Side-chain swaps in an antibody against a bacterial rRNA maturation factor

The surface this antibody covered on its target, a bacterial rRNA maturation factor, consisted mainly of two helical stretches and the short loop between them. The helices were rich in acidic side chains, while the loop offered a small hydrophobic patch of valine and leucine.

Target sequence: MIKVLVTKQSNYPVKVPAIKKKLADFFTQKGIVSDAEVTVAIVGEKKMKEIGAKYLKDGKLHNVLSFVAEDVKGKFVYPPDDKIRLGEIIVCYPVAVKESIEEGVLIDERVYELIEHGALHLLGFHHEDQV

The starting antibody Fv: VH: QVQLVQSGAEVKKPGASVKVSCKASGYTFTKKTMHWVRQAPGQGLEWMGRISPTRGFTKYAPRLQDRVTMTRDTSTSTVYMELSSLRSEDTAVYYCARAGDGGTGMDYWGQGTTVTVSS VL: DVVMTQSPLSLPVTLGQPASISCKSSQSLEYYDGRYFLNWFQQRPGQSPRRLIYEVSNRDSGVPDRFSGSGSGTDFTLKISRVEAEDVGVYYCMQTVHTPYTFGQGTRLEIK

A model of the two together, with the target as the first chain:
Amino acid sequence: MIKVLVTKQSNYPVKVPAIKKKLADFFTQKGIVSDAEVTVAIVGEKKMKEIGAKYLKDGKLHNVLSFVAEDVKGKFVYPPDDKIRLGEIIVCYPVAVKESIEEGVLIDERVYELIEHGALHLLGFHHEDQV
Amino acid sequence: QVQLVQSGAEVKKPGASVKVSCKASGYTFTKKTMHWVRQAPGQGLEWMGRISPTRGFTKYAPRLQDRVTMTRDTSTSTVYMELSSLRSEDTAVYYCARAGDGGTGMDYWGQGTTVTVSS
Amino acid sequence: DVVMTQSPLSLPVTLGQPASISCKSSQSLEYYDGRYFLNWFQQRPGQSPRRLIYEVSNRDSGVPDRFSGSGSGTDFTLKISRVEAEDVGVYYCMQTVHTPYTFGQGTRLEIK
Repeated sequence: MIKVLVTKQSNYPVKVPAIKKKLADFFTQKGIVSDAEVTVAIVGEKKMKEIGAKYLKDGKLHNVLSFVAEDVKGKFVYPPDDKIRLGEIIVCYPVAVKESIEEGVLIDERVYELIEHGALHLLGFHHEDQV
Repeated sequence: QVQLVQSGAEVKKPGASVKVSCKASGYTFTKKTMHWVRQAPGQGLEWMGRISPTRGFTKYAPRLQDRVTMTRDTSTSTVYMELSSLRSEDTAVYYCARAGDGGTGMDYWGQGTTVTVSS
Repeated sequence: DVVMTQSPLSLPVTLGQPASISCKSSQSLEYYDGRYFLNWFQQRPGQSPRRLIYEVSNRDSGVPDRFSGSGSGTDFTLKISRVEAEDVGVYYCMQTVHTPYTFGQGTRLEIK
């Protein structure tokens, strides 16, 4: 069972149940068969810049960032090894909207595309994106 | 003036692959998604998939997903569609088409590339 | 997949007379923001398709005002108020709300 936790600012209209289903199906398709957990955070520009400055030191506004569980230092005490923690995917909703308008895709399609890009990153598929 | 110029006609045998190119000009290439649509002789239009040039995000029609690959080269403003394991049913004209603004349909189309698959 | 059903499939019309093409979808084409992503394309003999109408009723630049689109939900219509000789071709509706995007079967418009 793949558990997808979604957090968002309340004023960002995203289809949370659809995101959970699509992302769980994606990880299953990629061979994740154990109990696993992934977190998706839908954030604004300010929060994304804070995260980028704190963890990447690059000063850029990112459309999506992802952090494998090993890279997230937070010493959270998890229950003993019941689940695989895949990591966290963070999407900047205002940037997703701008990209969707410019590139001619629906907003919810672009949001999910960024989530899936972050998911590939968590699984180690970095170089295929070549952006 | 937006233009989409496709590579020339191809004749292939069953089991081969074909790679069709589409060179864009007259707009900022990385700003617009590119679609691929095919049309078998005397038949209607079938959406094959799309690619976003900036990130290379792709979405493929499920019934072609195992055989189609779309890529792009931003330095030449060119998208590519490759279809593998060709069958006679893949004989068609293949079009690239640029996404319209705001999720609207395809506003500019290439001239089409005829791919003939025959034994 | 969303099935797009056009009628009629063959439409012989006398020059100067109106023509009407129906397109019905198997699911609502309403996006959650209230917009409908239903498009109409014209394909003249030997040519690439050309977009005529986007978002149900908006004509593209250079499309004559004798072309109009209407509809909502699952029922959509393309009308040509007075058919001209250059209108000969195949007309397709297309939805871009649900992946995979799908076209109607096409309506062949011919001059009697």

Binder residues are labeled HC for heavy chain or LC for light chain, and unlabeled residues belong to the target. Numbering runs sequentially along each chain. All structures and binding outcomes here were computed, and none was measured.

In the starting model, HC Lys32 and HC Thr33 hydrogen-bonded to the target backbone at Glu102 and Glu103. HC Arg50 paired with Glu109 and Glu113, HC Phe57 lay along the helix from Arg110 to His117, and LC Tyr31 and LC Tyr32 gathered around Asp108. Each mutant was built on the best design so far, the current lead, and compared with it.

With LC Tyr32Arg, the predicted result was a large improvement in binding. The tyrosine, in CDR-L1, had rested against Lys15 and Asp108. Arginine formed a salt bridge with Asp108, lay against Ile107, and hydrogen-bonded to Tyr93 and the backbone of Pro13. In this setting, a long cation with several hydrogen-bond donors probably made better use of the acidic site. Hydrogen bonds also appeared from HC Ser52 to Arg110 and from HC Arg55 to His117. This mutant became the current lead.

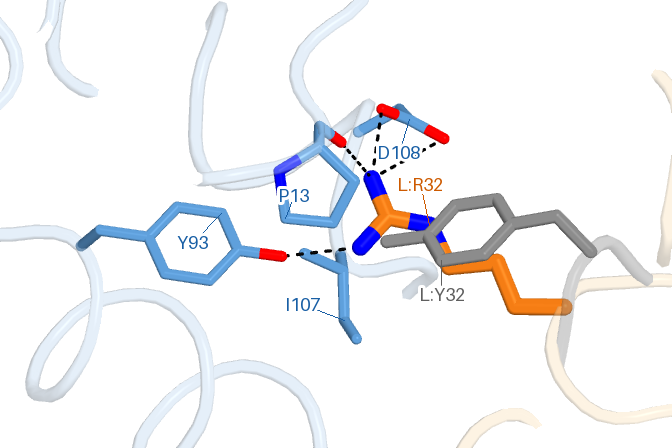
LC Tyr32Arg, with the old binder laid onto the new pose, the old side chain in gray, the new one in orange, and target Pro13, Tyr93, Ile107 and Asp108 in blue. Dashes in these pictures mark polar contacts in a single prediction; the text goes by what most predictions agree on, which may be fewer bonds.

HC Phe57Ile + LC Arg32Tyr sent predicted binding far below the current lead. The pair removed both the aromatic ring lying on the helix and the arginine paired with Asp108. No reliable placement emerged for this mutant, so its new contacts were unknown, and this result alone could not divide the blame.

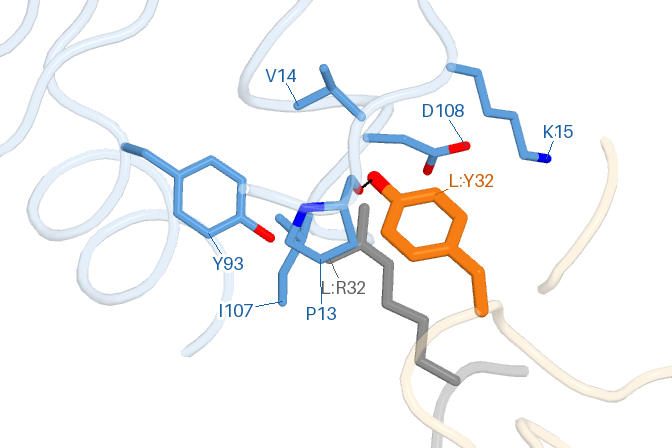
The LC Arg32Tyr swap near target Pro13, Lys15, Tyr93, Ile107 and Asp108.

When HC Phe57His was modeled, the complex was strongly destabilized. The phenylalanine, in CDR-H2, had covered Arg110, Glu113, Leu114 and His117. Even charged residues have hydrocarbon stems, and beside a leucine these can make a good bed for a nonpolar ring. Histidine is aromatic too, but smaller and more polar, which may have suited that bed poorly. The model was too uncertain to show where it sat.

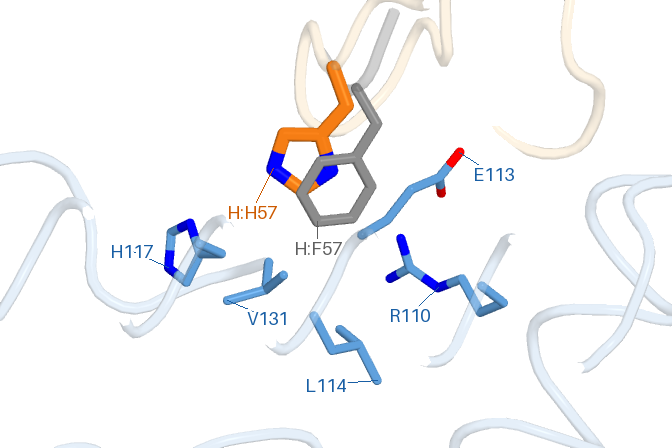
HC Phe57His beside target Arg110, Glu113, Leu114 and His117.

The computed effect of HC Phe57Ile alone was strongly negative. Again there was no trustworthy bound structure, and this swap was enough for a large loss even with LC Arg32 present. Hydrophobicity was apparently insufficient: branched isoleucine probably could not span the same stretch of helix as a flat ring. The lead kept its phenylalanine.

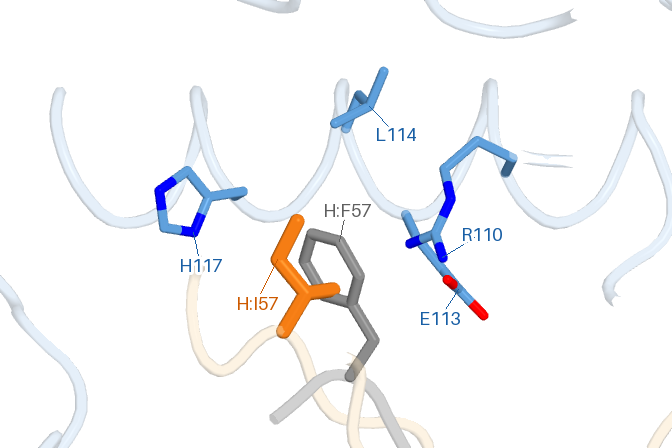
HC Phe57Ile with target Arg110, Glu113, Leu114 and His117.

The mutant HC Arg50Ile + LC Tyr101Asn behaved in the model as a severely compromised binder. HC Arg50 had touched Val105 and formed salt bridges with Glu109 and Glu113, while LC Tyr101, in CDR-L3, had hydrogen-bonded to Glu109. Removing the charge and shortening the donor plausibly left those glutamates without partners. The mutant could not be placed with confidence, and neither swap was tested separately.

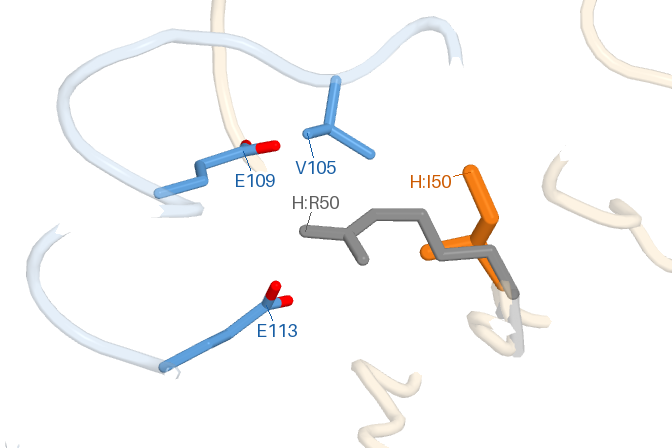
HC Arg50Ile, laid onto the earlier design's pose, with target Val105, Glu109 and Glu113.

Taking on HC Arg55Gln + HC Gly103Pro improved predicted binding. In CDR-H2, glutamine kept the arginine's hydrogen bonds to Asn63 and His117, although it gave up the close packing against His117 and a bond to the Asp129 backbone. In CDR-H3, the glycine had only grazed Gly104, whereas proline settled against Leu106, which lost its contact with LC Phe37. Proline adds nonpolar surface and stiffens a loop, and either might have helped, but the gain belonged to the pair. Both swaps were carried forward.

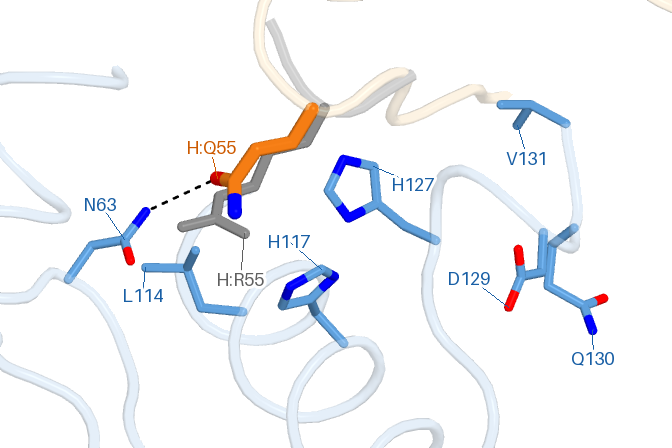
HC Arg55Gln among target Asn63, Leu114, His117 and Asp129.

HC Phe57Asp put computed binding sharply down against the new lead. Aspartate made a salt bridge with Arg110, but it lost the ring's broad contact with the helix and brought a negative charge close to Glu113. HC Thr33 also lost its main-chain bond to Glu103 and its contact with Val105, and HC Ser52 let go of Arg110. A few contacts formed elsewhere, including HC Pro103 with Val105, but neither these nor the salt bridge seemed able to replace the ring.

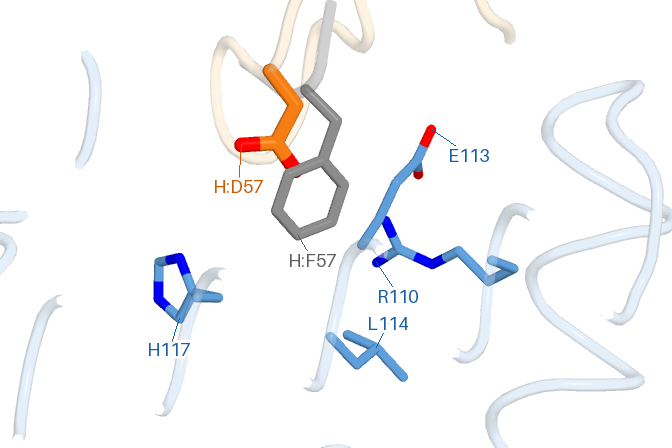
HC Phe57Asp next to target Arg110, Glu113, Leu114 and His117.

When HC Lys31Asn was modeled, the complex was essentially unaffected. The CDR-H1 lysine had leaned on Glu102, and asparagine kept that contact while adding a hydrogen bond. Such a bond may gain little when it merely replaces one to water. The swap was not kept.

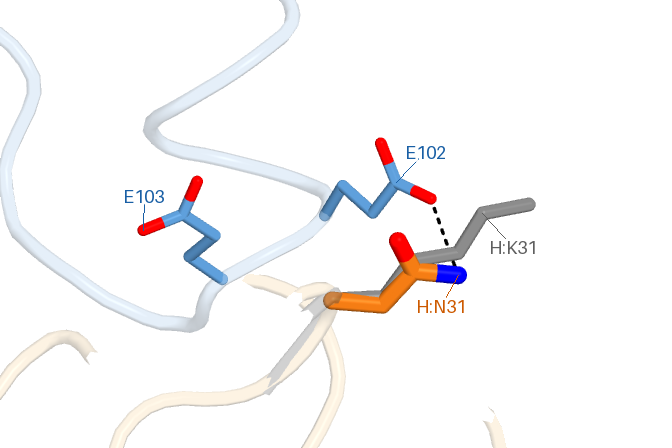
HC Lys31Asn with target Glu102 and Glu103.

The predicted effect of HC Thr54Arg + HC Asp101Ser was positive. The CDR-H2 threonine had scarcely reached Glu103, but arginine lay along Glu99 and formed salt bridges with both Glu99 and Glu103, despite the like charge of nearby Arg110. In CDR-H3, the aspartate had brushed Ile101 and Glu102, and serine only brushed Ile101. HC Ala99 also gained contact with Gly104. Both swaps moved the binder's charge in the positive direction beside a run of glutamates, a plausible reason for their joint benefit. This mutant became the current lead.

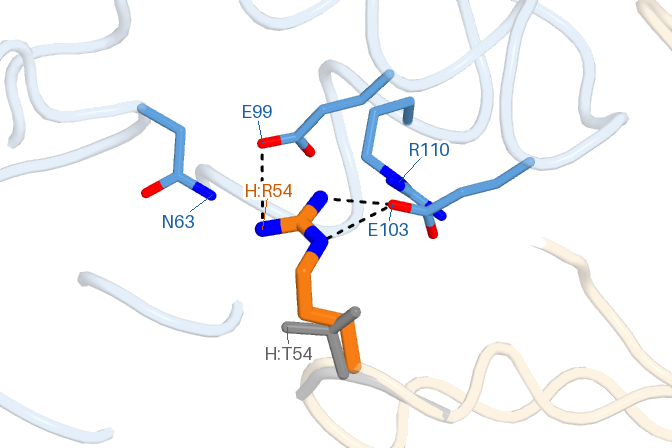
HC Thr54Arg among target Asn63, Glu99, Glu103 and Arg110.

The mutant HC Ser52Tyr + HC Gly102Gln was predicted to be a much poorer binder. HC Ser52 had hydrogen-bonded to Arg110, and HC Gly102 had made a backbone-to-backbone bond with Ile101. Both were small residues close to the target, so added bulk may have crowded the interface, or the loop may have needed glycine's flexibility. With no dependable structure, the cause stayed open.

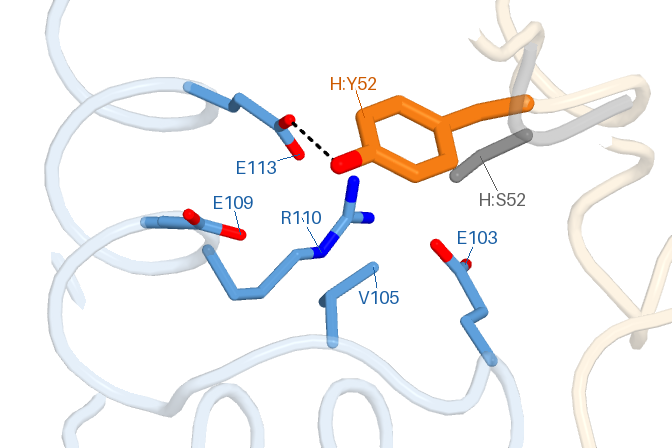
HC Ser52Tyr near target Glu103, Val105, Glu109, Arg110 and Glu113.

With HC Lys32Arg + LC Arg32Tyr, the expected result was no real change in binding. The new HC arginine kept the lysine's bond to the Glu102 backbone. The LC tyrosine rested on Pro13 and Ile107 but lacked the arginine's polar links. Its neighbor LC Tyr31 lost its bonds to Asp108, and HC Lys31 lost a salt bridge to Glu102. In return, LC Tyr31 met Ile107, LC Tyr101 met Leu106, and HC Ser101 bonded to the Ile101 backbone.

Given the large predicted gain from LC Tyr32Arg earlier, that arginine's value apparently depended on its surroundings. Either the accompanying swap or the lead's intervening changes could have cushioned its removal. The lead stayed as it was.

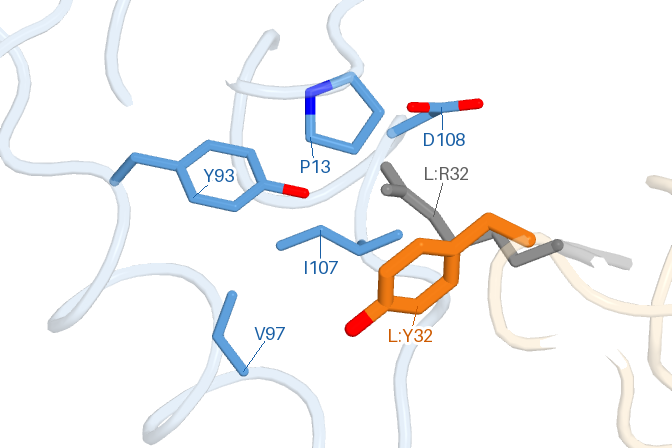
LC Arg32Tyr beside target Pro13, Tyr93, Val97, Ile107 and Asp108.

HC Ala99Thr + HC Ser101Leu brought predicted binding down from the current lead. Threonine extended the alanine's contact with Gly104 to Glu103, while leucine, for all its size, only skimmed Ile101 and Glu102. LC Phe37 regained Leu106, but HC Lys32 lost its bond to the Glu102 backbone, and HC Thr33 lost both its main-chain bond to Glu103 and its contact with Val105. The bulkier CDR-H3 may have nudged the target away from CDR-H1.

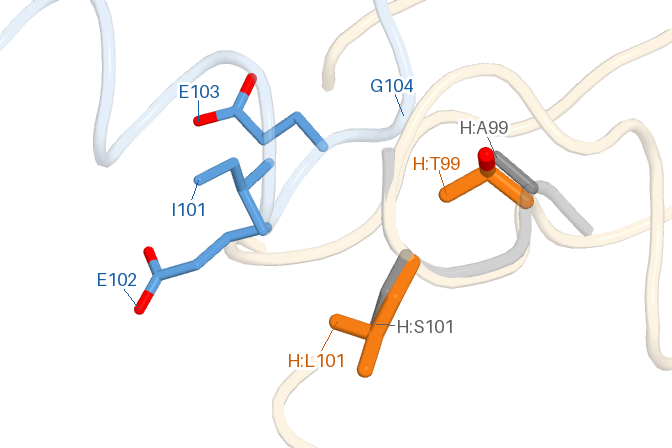
HC Ala99Thr + HC Ser101Leu with target Ile101, Glu102, Glu103 and Gly104.

When HC Arg54Lys was modeled, the complex was about as stable as before. Lysine only just reached Glu99 and Glu103, where arginine had made salt bridges, so the contacts did not explain the tie. Perhaps a nearby positive charge was enough, or perhaps HC Asp101Ser had supplied much of the earlier gain. Arginine was retained.

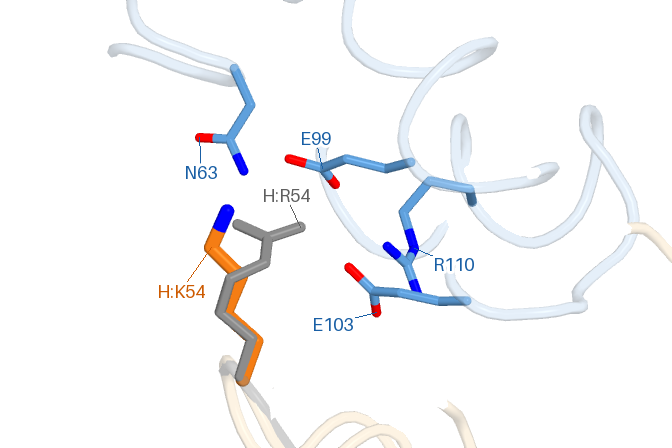
HC Arg54Lys near target Asn63, Glu99, Glu103 and Arg110.

The computed effect of HC Thr33Ser + LC Tyr101His was neutral. Serine preserved the threonine's hydrogen bonds to the Glu103 backbone but, lacking the methyl group, no longer touched Val105. Histidine lost the tyrosine's bond to Glu109 and made only glancing contact with Leu106. Links from HC Lys31 to Glu102, HC Ala99 to Gly104 and LC Tyr31 to the Asp108 backbone also dropped out, suggesting some slack in the interface. Neither swap was adopted.

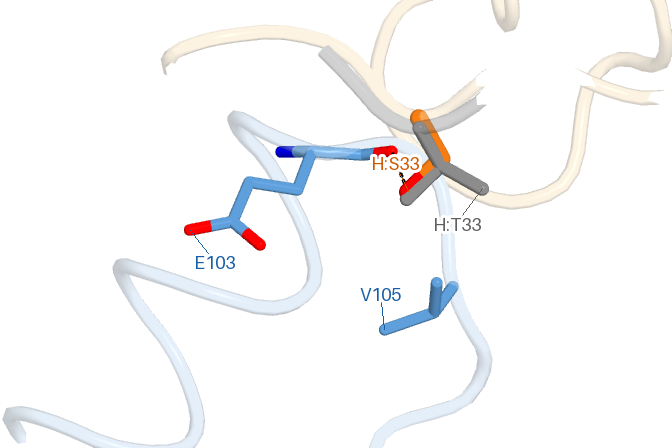
HC Thr33Ser beside target Glu103 and Val105.

The best design overall carried LC Tyr32Arg + HC Thr54Arg + HC Arg55Gln + HC Asp101Ser + HC Gly103Pro. It was predicted to bind far better than the start, and its interface was modeled with confidence.

Its sequence: VH: QVQLVQSGAEVKKPGASVKVSCKASGYTFTKKTMHWVRQAPGQGLEWMGRISPRQGFTKYAPRLQDRVTMTRDTSTSTVYMELSSLRSEDTAVYYCARAGSGPTGMDYWGQGTTVTVSS VL: DVVMTQSPLSLPVTLGQPASISCKSSQSLEYRDGRYFLNWFQQRPGQSPRRLIYEVSNRDSGVPDRFSGSGSGTDFTLKISRVEAEDVGVYYCMQTVHTPYTFGQGTRLEIK

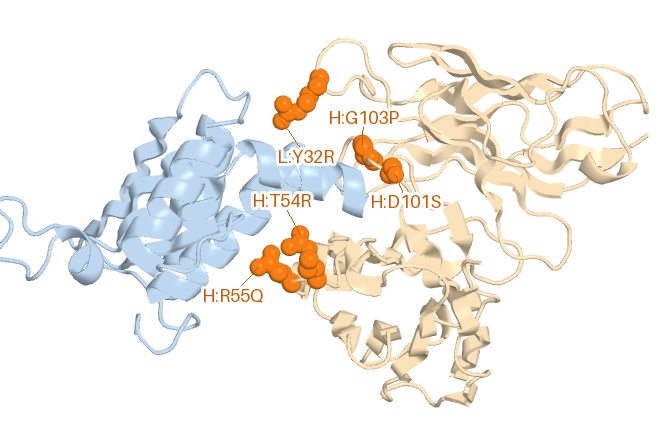
The whole final complex, with the target in pale blue, the binder in pale orange, and side chains that differ from the start as orange spheres.

Against this target, the predictions most clearly favored HC Phe57, a flat nonpolar ring across Arg110, Glu113, Leu114 and His117. They also favored positive side chains facing the acidic patches: HC Arg50 at Glu109 and Glu113, arginine or lysine at HC 54 near Glu99 and Glu103, and LC Arg32 at Asp108. The case for the two HC charges rested on paired swaps, and the advantage of the LC arginine depended on context.

Around the target's loop, the favored designs kept backbone hydrogen bonds from HC Lys32, HC Thr33 and HC Gly102, with HC Pro103 and LC Tyr31 against Leu106. Farther along, polar HC Gln55 reached Asn63 and His117. There was room for asparagine at HC 31 and, within the pairs tested, for arginine at HC 32, serine at HC 33 and histidine at LC 101. The predictions argued against histidine, isoleucine or aspartate at HC 57, against stripping Glu109 of both its partners, and against adding bulk jointly at HC 52 and HC 102 or at HC 99 and HC 101.